A phenylalanine on one of the target's helices stood out at this site, because side chains from both helices of the starting binder gathered around it. The target was a DUF3887 domain-containing protein from Rhodanobacteraceae, possibly a single domain of it, and its partner was a 66-residue minibinder.

Target sequence: MKLFGLAVCLSLSAFMGAAHGETPCETASTRLLDALDRGDYAGATVDFDTTMKAKLSADTLSQVWQAIPPQFGERGAREPVQTTQLGEHSVVLTPLHYGQQMIDAQVTCAADGKITGFFIKPHH

Starting binder: MSEKLKSYLKVGAFIAGFNIGPPGPSSDELFDDWFEMLKKRMTDLSEEELEEFRREFKKIWDKENQ

Computed backbone of the complex, before any changes:
């Protein structure tokens, strides 16, 4: 009787791709919205690519972000993000409660994780 | 144009400014979505004023998003 073969082969590669934690774009989206929610508009732009930084300054972002509650209602909770792929871009959509309605904050990222787009949209 | 209409157009201008970068939704579809949402809140506009708002908002939108 010769049963050896303590094969302690921990193949971690098989489940290392398991869904744990956020993708780079989900992280960037969360950081953007967290910074906006605390009024850190300069910090909100840290993950923007060059085009986004040129188009959407901290000052502009401050004005636009603060204009939403007076128009649509007091900011409430976030709903869980929804992440999809569109070509080479990741798309992260975060539903936000404003009064009795919801508005989606949509963040798009390039493959390198930089934010290439920021949209607000009516929630459907 | 009335002060009421100018006030609503400021909101439209802020909304138009958020839509930057590829890829995004169809510009025309997104405009229509926002117009319909804003329309529900602009109950104090006549039909004529609402049409003027839509025209002026579309001009702002196209300038920011085309």
């Amino acid at each position: 009787m010769k049963l050896f073969g303590l094969a302690v082969c921990l193949s971690l590669s098989a489940f290392m791709g398991a869904a744990h934690g956020e993708t780079p774009c989900e992280t960037a989206s969360t950081r953007l919205l967290d910074a906006l929610d605390r009024g850190d508009y300069a910090g909100a732009t840290v993950d923007f690519d060059t085009t986004m930084k040129a188009k959407l300054s901290a000052d502009t972002l401050s004005q636009v972000w603060q204009a939403i509650p007076p128009q649509f209602g007091e900011r409430g909770a976030r709903e869980p993000v929804q992440t999809t792929q569109l070509g080479e871009h990741s798309v992260v959509l975060t539903p936000l409660h404003y009064g009795q309605q919801m508005i989606d904050a949509q963040v798009t990222c390039a493959a390198d994780g930089k934010i290439t787009g920021f949209f607000i949209k009516p929630h459907h | 144009m009335s002060e009421k209409l100018k006030s609503y157009l400021k909101v439209g201008a802020f909304i138009a400014g958020f839509n930057i970068g590829p890829p995004g939704p169809s510009s025309d579809e997104l405009f229509d979505d926002w117009f319909e949402m804003l329309k529900k809140r602009m109950t104090d506009l006549s039909e004529e004023e609402l049409e003027e708002f839509r025209r002026e908002f579309k001009k702002i939108w196209d300038k920011e998003n085309q």

That phenylalanine was target Phe72. Between the two binder helices, a long loop followed the target strand carrying Phe118, Phe119 and Ile120. Every structure and binding outcome here was computed, with no affinity measurement behind it.

## Mutant 1

The combination of I20S, G21E and P23A was predicted to bind worse than the starting design, which remained the reference. Binder Ile20 had rested against target Met52 and Lys55 and made a backbone hydrogen bond with Phe118; serine kept none of this. Ala23 only grazed target Leu86. Glu21 reached target Phe119, apparently too little compensation.

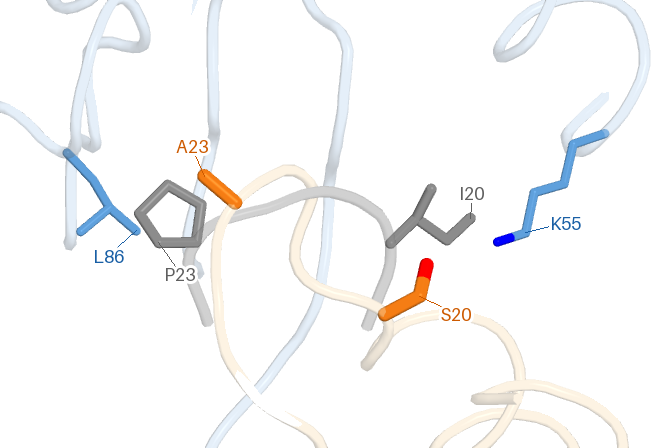
I20S and P23A near target Lys55 and Leu86, with the old binder laid onto the new pose, old side chains gray, new ones orange and target residues blue. Here and below, any dashes link polar atoms that lie close in one sampled model; a bond that most other predictions lack is treated as absent in the text.

## Mutant 2

F14L was favored by the calculation and gave a new reference. The leucine, in the first helix, kept target Val64 and gave up Ala67, while binder Asn19 gained a hydrogen bond to the backbone of target Ile120. A smaller side chain may have let the nearby loop settle.

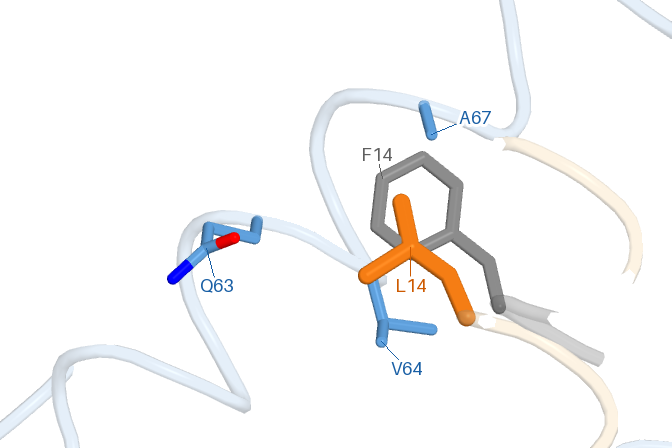
F14L beside target Gln63, Val64 and Ala67.

## Mutant 3

With F18L and P23L, predicted binding was much stronger, and both were carried forward. Leu18 lost target Leu61 but stayed among Val64, Phe118 and Ile120, adding a backbone hydrogen bond with Ile120. Leu23 traded target Thr108 for Val91, and its backbone bonded to Gln106. Either mutation, or both, could have seated the loop better along the target's strands.

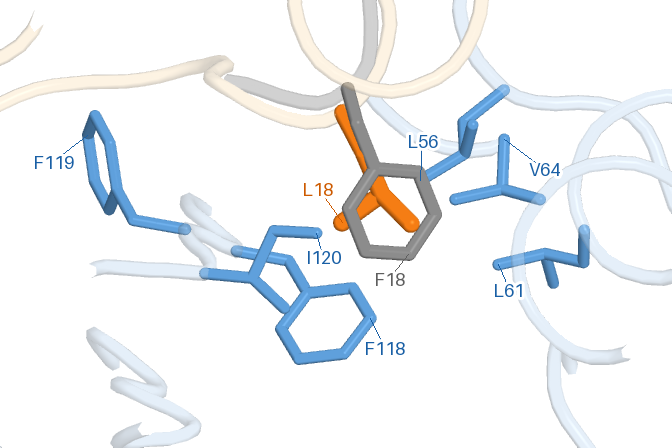
F18L among target Leu56, Leu61, Val64, Phe118 and Ile120.

## Mutant 4

V11L, P22M and L23A left predicted binding about the same and were not kept. Leu11 still met target Gln71. Met22 added contact with target His89 and a backbone bond with Thr116, whereas Ala23 lost Leu86, Val91 and Gln106. Gains and losses may have cancelled.

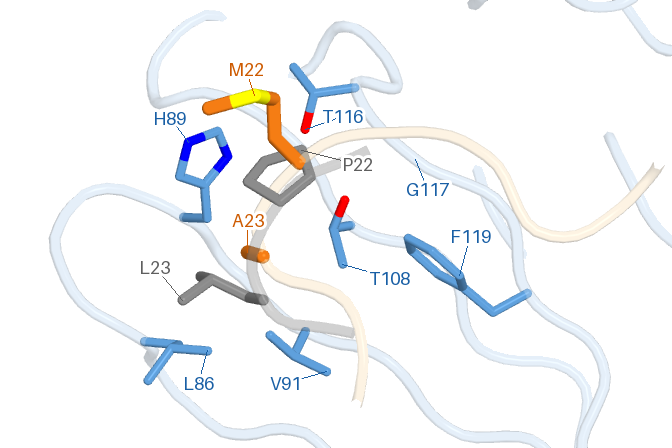
L23A and P22M near target Leu86, His89, Val91 and Thr116.

## Mutant 5

The pair P22L and R41M was disfavored by the calculation. Binder Arg41 had donated a hydrogen bond to the backbone of target Gln71, which methionine could not replace. Leu22 gained a backbone bond with target Thr116, but binder Leu18 lost its own with Ile120. Either loss could have mattered.

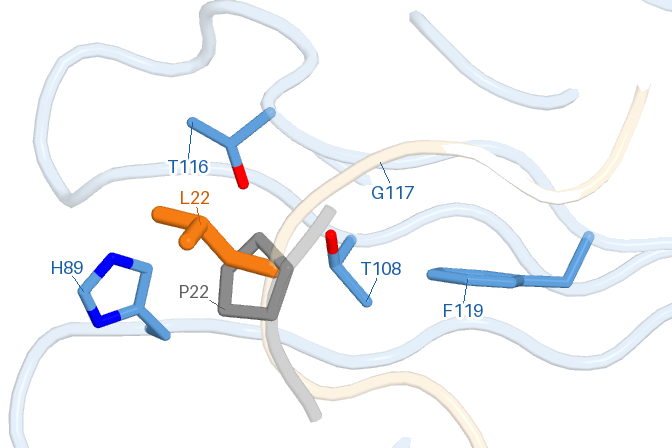
P22L beside target His89, Thr108 and Thr116.

## Mutant 6

Together, L30F and W34Y were predicted to impair binding. In the second helix, Trp34 had spanned target Phe72, Ile103 and Ile120 through Pro122. Tyrosine preserved its hydrogen bond to the Ile120 backbone but no longer reached Phe72 or Ile103, and Phe30 scarcely met target Lys121. Thinner packing was a plausible cause.

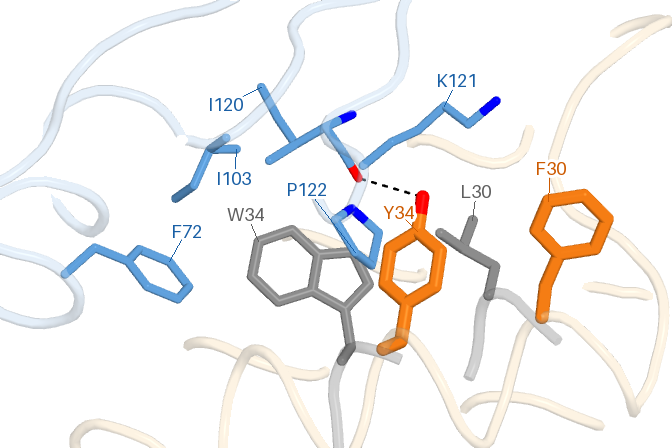
W34Y and L30F with target Phe72, Ile103, Ile120 and Lys121.

## Mutant 7

Predicted binding was much weaker with L23K and D33E. Lys23 lost target Val91 and brought a charge next to the nonpolar Leu86, probably at a cost in desolvation. Glu33 still hydrogen-bonded to target His124 but no longer lay against it. Binder Pro22 also lost its backbone bond to target Thr108.

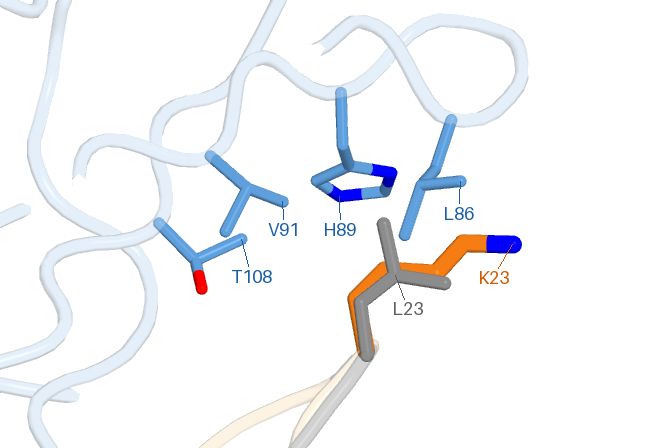
L23K against target Leu86, His89, Val91 and Thr108.

## Mutant 8

N19R alone was strongly disfavored by the calculation. Arginine touched target Phe119 just as asparagine had, yet backbone hydrogen bonds vanished on either side, from binder Leu18 to target Ile120 and from binder Pro22 to target Thr108. The longer side chain may have pushed the loop out of position.

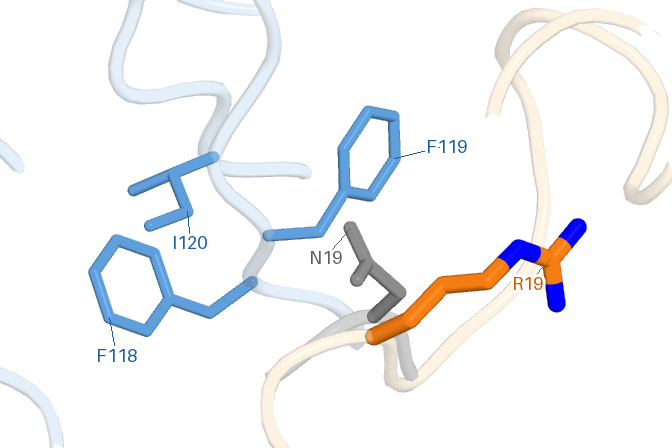
N19R alongside target Phe118, Phe119 and Ile120.

## Mutant 9

The W34F mutant was predicted to bind far worse. Lacking the indole NH, phenylalanine could not bond to the backbone of target Ile120, and it also lost Ile103. Binder Leu18's bond to Ile120 went too. Considered with the tyrosine mutant, this suggested that tryptophan supplied both reach and a hydrogen-bond donor.

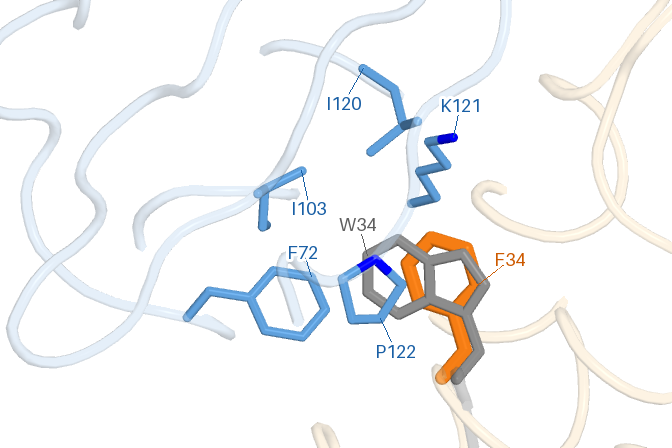
W34F among target Phe72, Ile103, Ile120 and Pro122.

## Mutant 10

S7A, G17L and R41N were jointly predicted to improve binding, and all three entered the reference. Position 7 had no steady target contact before or after. Leu17 reached target Thr60, where glycine had offered no side chain. Asn41 left target Gln71 and Phe72 for a hydrogen bond with Gln101. The contributions could not be separated.

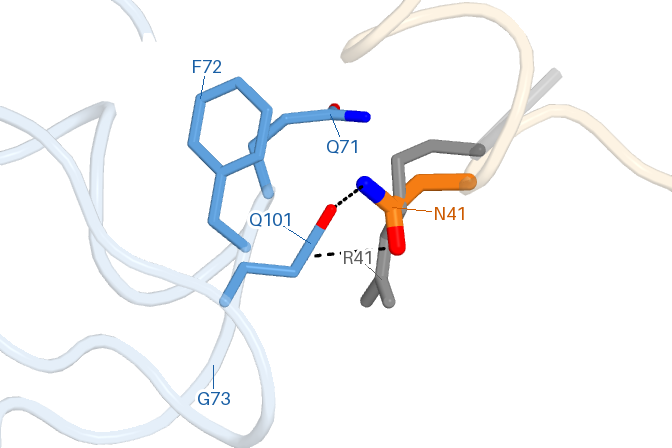
R41N near target Gln71, Phe72 and Gln101.

## Mutant 11

Restoring two starting residues, through L23P and N41R, made predicted binding much weaker. Pro23 only brushed target Leu86 and His89, lost Val91 and, having no backbone NH, was poorly equipped to keep the bond to Gln106, which disappeared. Arg41 returned from target Gln101 to Gln71 and Phe72. The emptied patch at position 23 was a likely contributor.

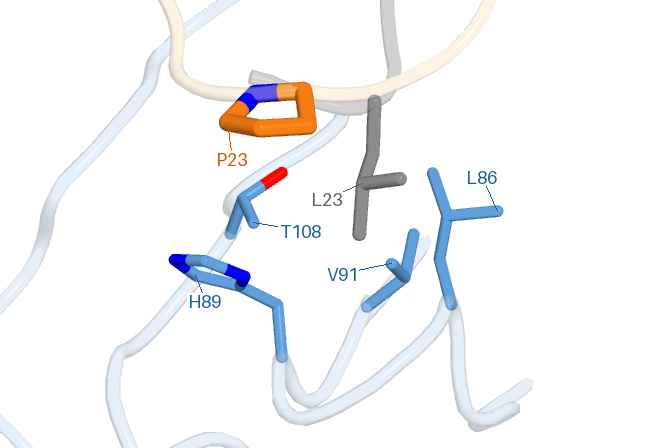
L23P with target Leu86, His89, Val91 and Thr108.

## Mutant 12

G21A with L30V was heavily disfavored by the calculation. Ala21 pressed against target Phe119, while the binder loop lost its hydrogen bonds to Ile120 and Thr108, so even a methyl group may have crowded this spot. The shorter Val30 also retained only a glancing contact with target Lys121.

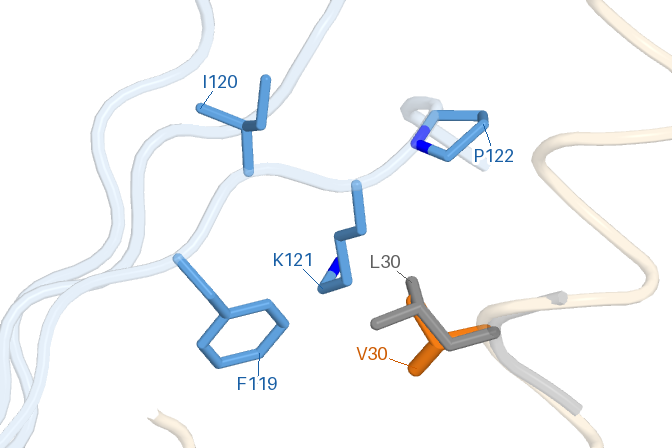
L30V near target Phe119, Ile120 and Lys121.

## Mutant 13

V11L and L18M made little difference to predicted binding, so the reference stood. Met18 reproduced leucine's contacts with target Leu56, Val64, Phe118 and Ile120, including the backbone bond, and Leu11 stayed on target Gln71. Both positions seemed to accept a similar nonpolar residue.

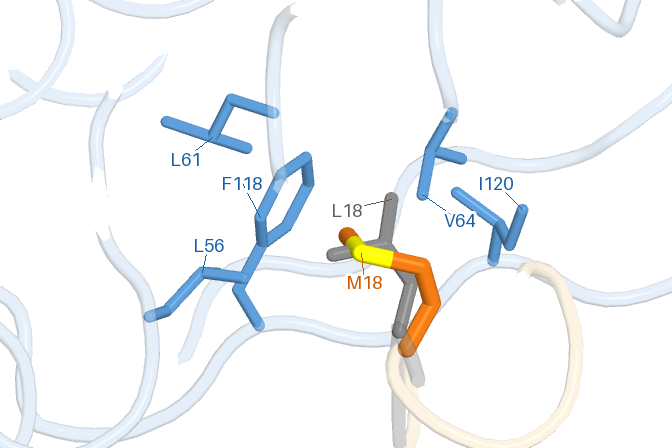
L18M among target Leu56, Val64, Phe118 and Ile120.

## Mutant 14

The mutant carrying L14I, P25I and M37Q was predicted to bind much worse. Binder Met37 had covered target Phe72, Gln101, Ile103 and Pro122; polar glutamine kept only Pro122 on this largely hydrophobic surface. Ile25 lost proline's contact with target Phe119, and Ile14 exchanged Gln63 for Ala67. The damage may have been shared.

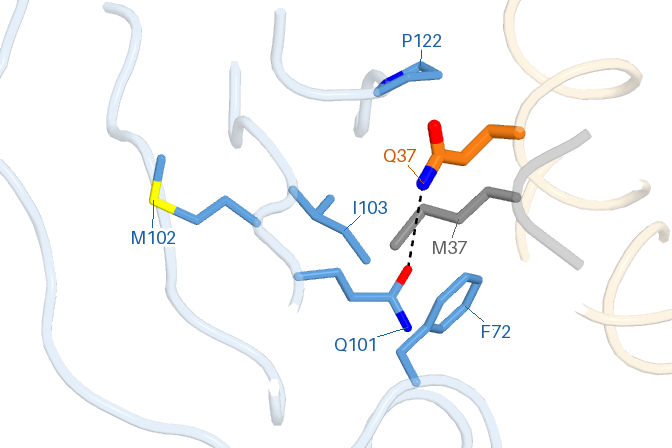
M37Q beside target Phe72, Gln101, Ile103 and Pro122.

## Mutant 15

G21F and P25D were predicted to impair binding severely. This came despite new contacts: Phe21 reached target Lys55, and Asp25 formed a salt bridge with target Lys121. Between them, binder Pro22 let go of target Thr108 and Thr116, and Leu23 lost Val91. Disturbing the loop probably cost more than the additions repaid.

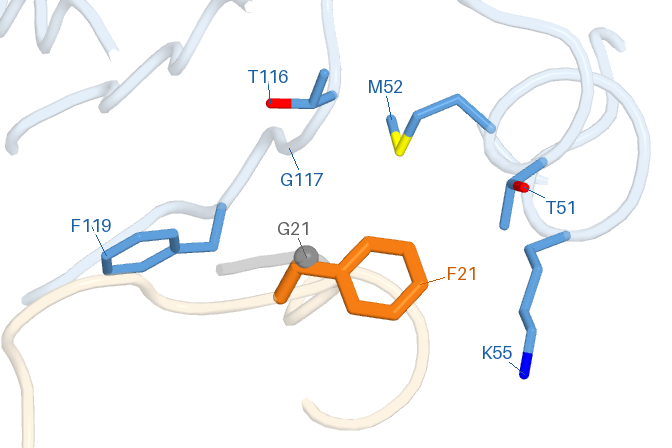
G21F with target Met52, Lys55, Thr116 and Phe119.

## Mutant 16

With L18Q alone, predicted binding was far weaker. Glutamine hydrogen-bonded to the backbone of target Ile120, but the backbone-to-backbone bond was gone, as were contacts with Leu56 and Phe118. Since the similarly sized methionine had been tolerated, the likely problem was a polar amide in a hydrophobic pocket.

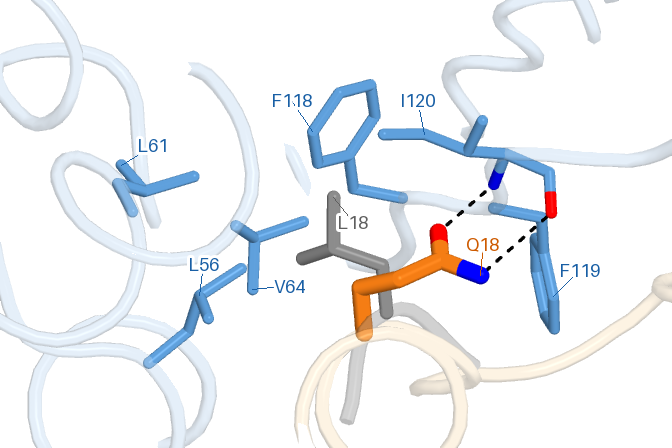
L18Q among target Leu56, Val64, Phe118 and Ile120.

## Mutant 17

The single mutation P22T was disfavored by the calculation. Threonine kept the bond to target Thr108 and added hydrogen bonding to Thr116, but gave up proline's packing against His89 and Thr116. Those polar groups could also have bonded to water, so the exchange may have been a poor one.

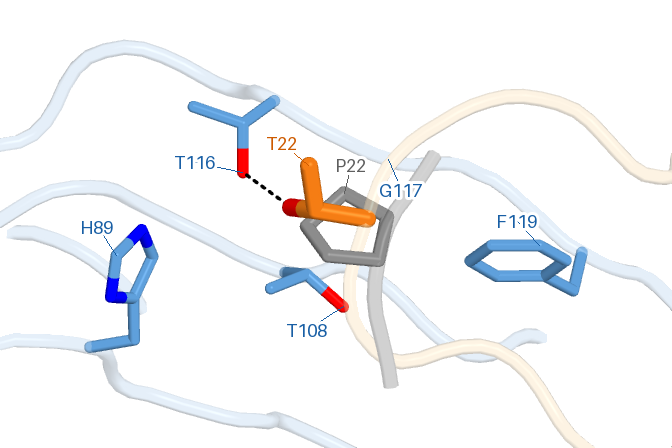
P22T next to target His89, Thr108 and Thr116.

## Mutant 18

Combining L18K and I20F gave a mutant predicted to bind far worse. Lys18 lost the hydrophobic pocket and lay near target Lys55, where the like charges presumably repelled. Phe20 kept the backbone bond with target Phe118 but exchanged Leu56 for Thr51; its own effect remained unknown.

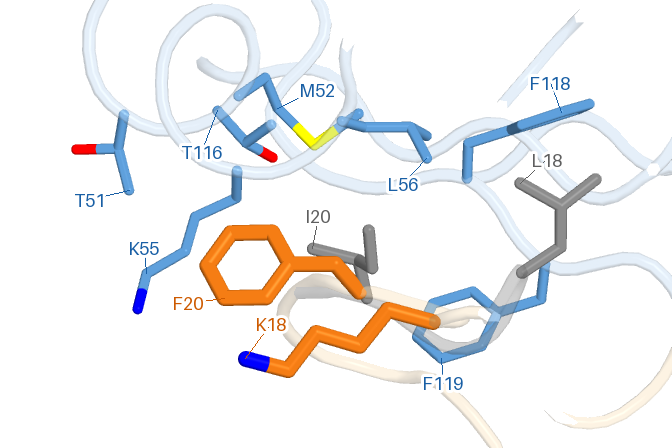
I20F and L18K near target Thr51, Met52, Lys55 and Phe118.

## Mutant 19

V11I, N19W and N41L were predicted to impair binding greatly. Ile11 stayed on target Gln71, and Leu41 swapped the Gln101 hydrogen bond for contact with target Phe72. Trp19 still met target Phe119, but the loop lost its bonds to Ile120 and Thr108, as with N19R. That again pointed to bulk at position 19.

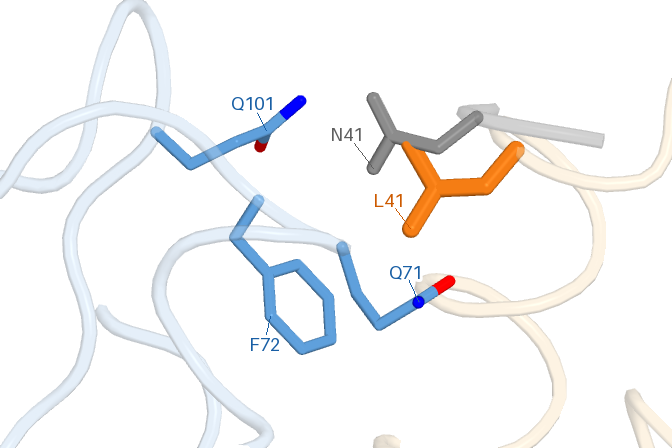
N41L beside target Gln71, Phe72 and Gln101.

## The resulting design

The best design was mutant 10, carrying S7A, F14L, G17L, F18L, P23L and R41N. It was predicted to bind far better than the start, and its interface was modelled with confidence.

Final binder: MSEKLKAYLKVGALIALLNIGPLGPSSDELFDDWFEMLKKNMTDLSEEELEEFRREFKKIWDKENQ

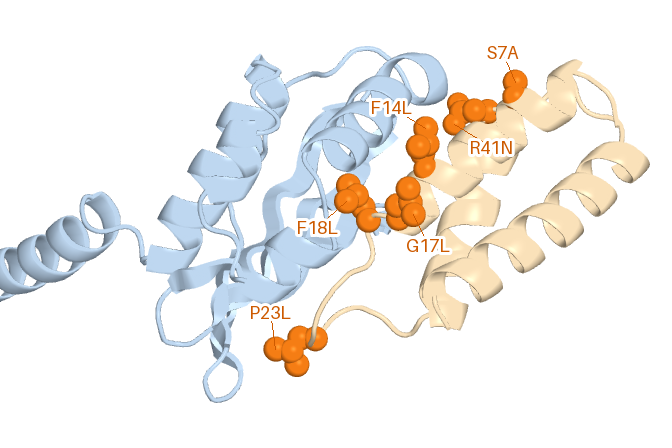
The final complex, with the target pale blue, the binder pale orange and side chains that differ from the start as orange spheres.

The predictions favored a binder loop whose backbone bonded to target Ile120, Phe118, Thr108 and Gln106, anchored by nonpolar side chains. That meant leucine or methionine at 18 for the pocket around target Val64 and Phe118, isoleucine at 20 against Met52, and leucine at 23 against Leu86 and Val91. Binder Asn19, Gly21, Pro22 and Pro25 were never bettered, although Gly21 and Pro25, like Ile20, were changed only in combination.

On the binder helices, single mutations supported leucine over phenylalanine at 14, and tryptophan at 34, where it covered target Phe72 and Ile103 while bonding to Ile120. Combined mutations gave less direct support to binder Leu17, Leu30, Asp33, Met37 and Asn41.

The predictions argued against polar or charged residues at binder position 18, lysine or proline at 23, bulk at 19 or 21, and smaller rings at 34. They also argued against adding a hydrogen bond or salt bridge at the expense of the loop's packing and backbone contacts.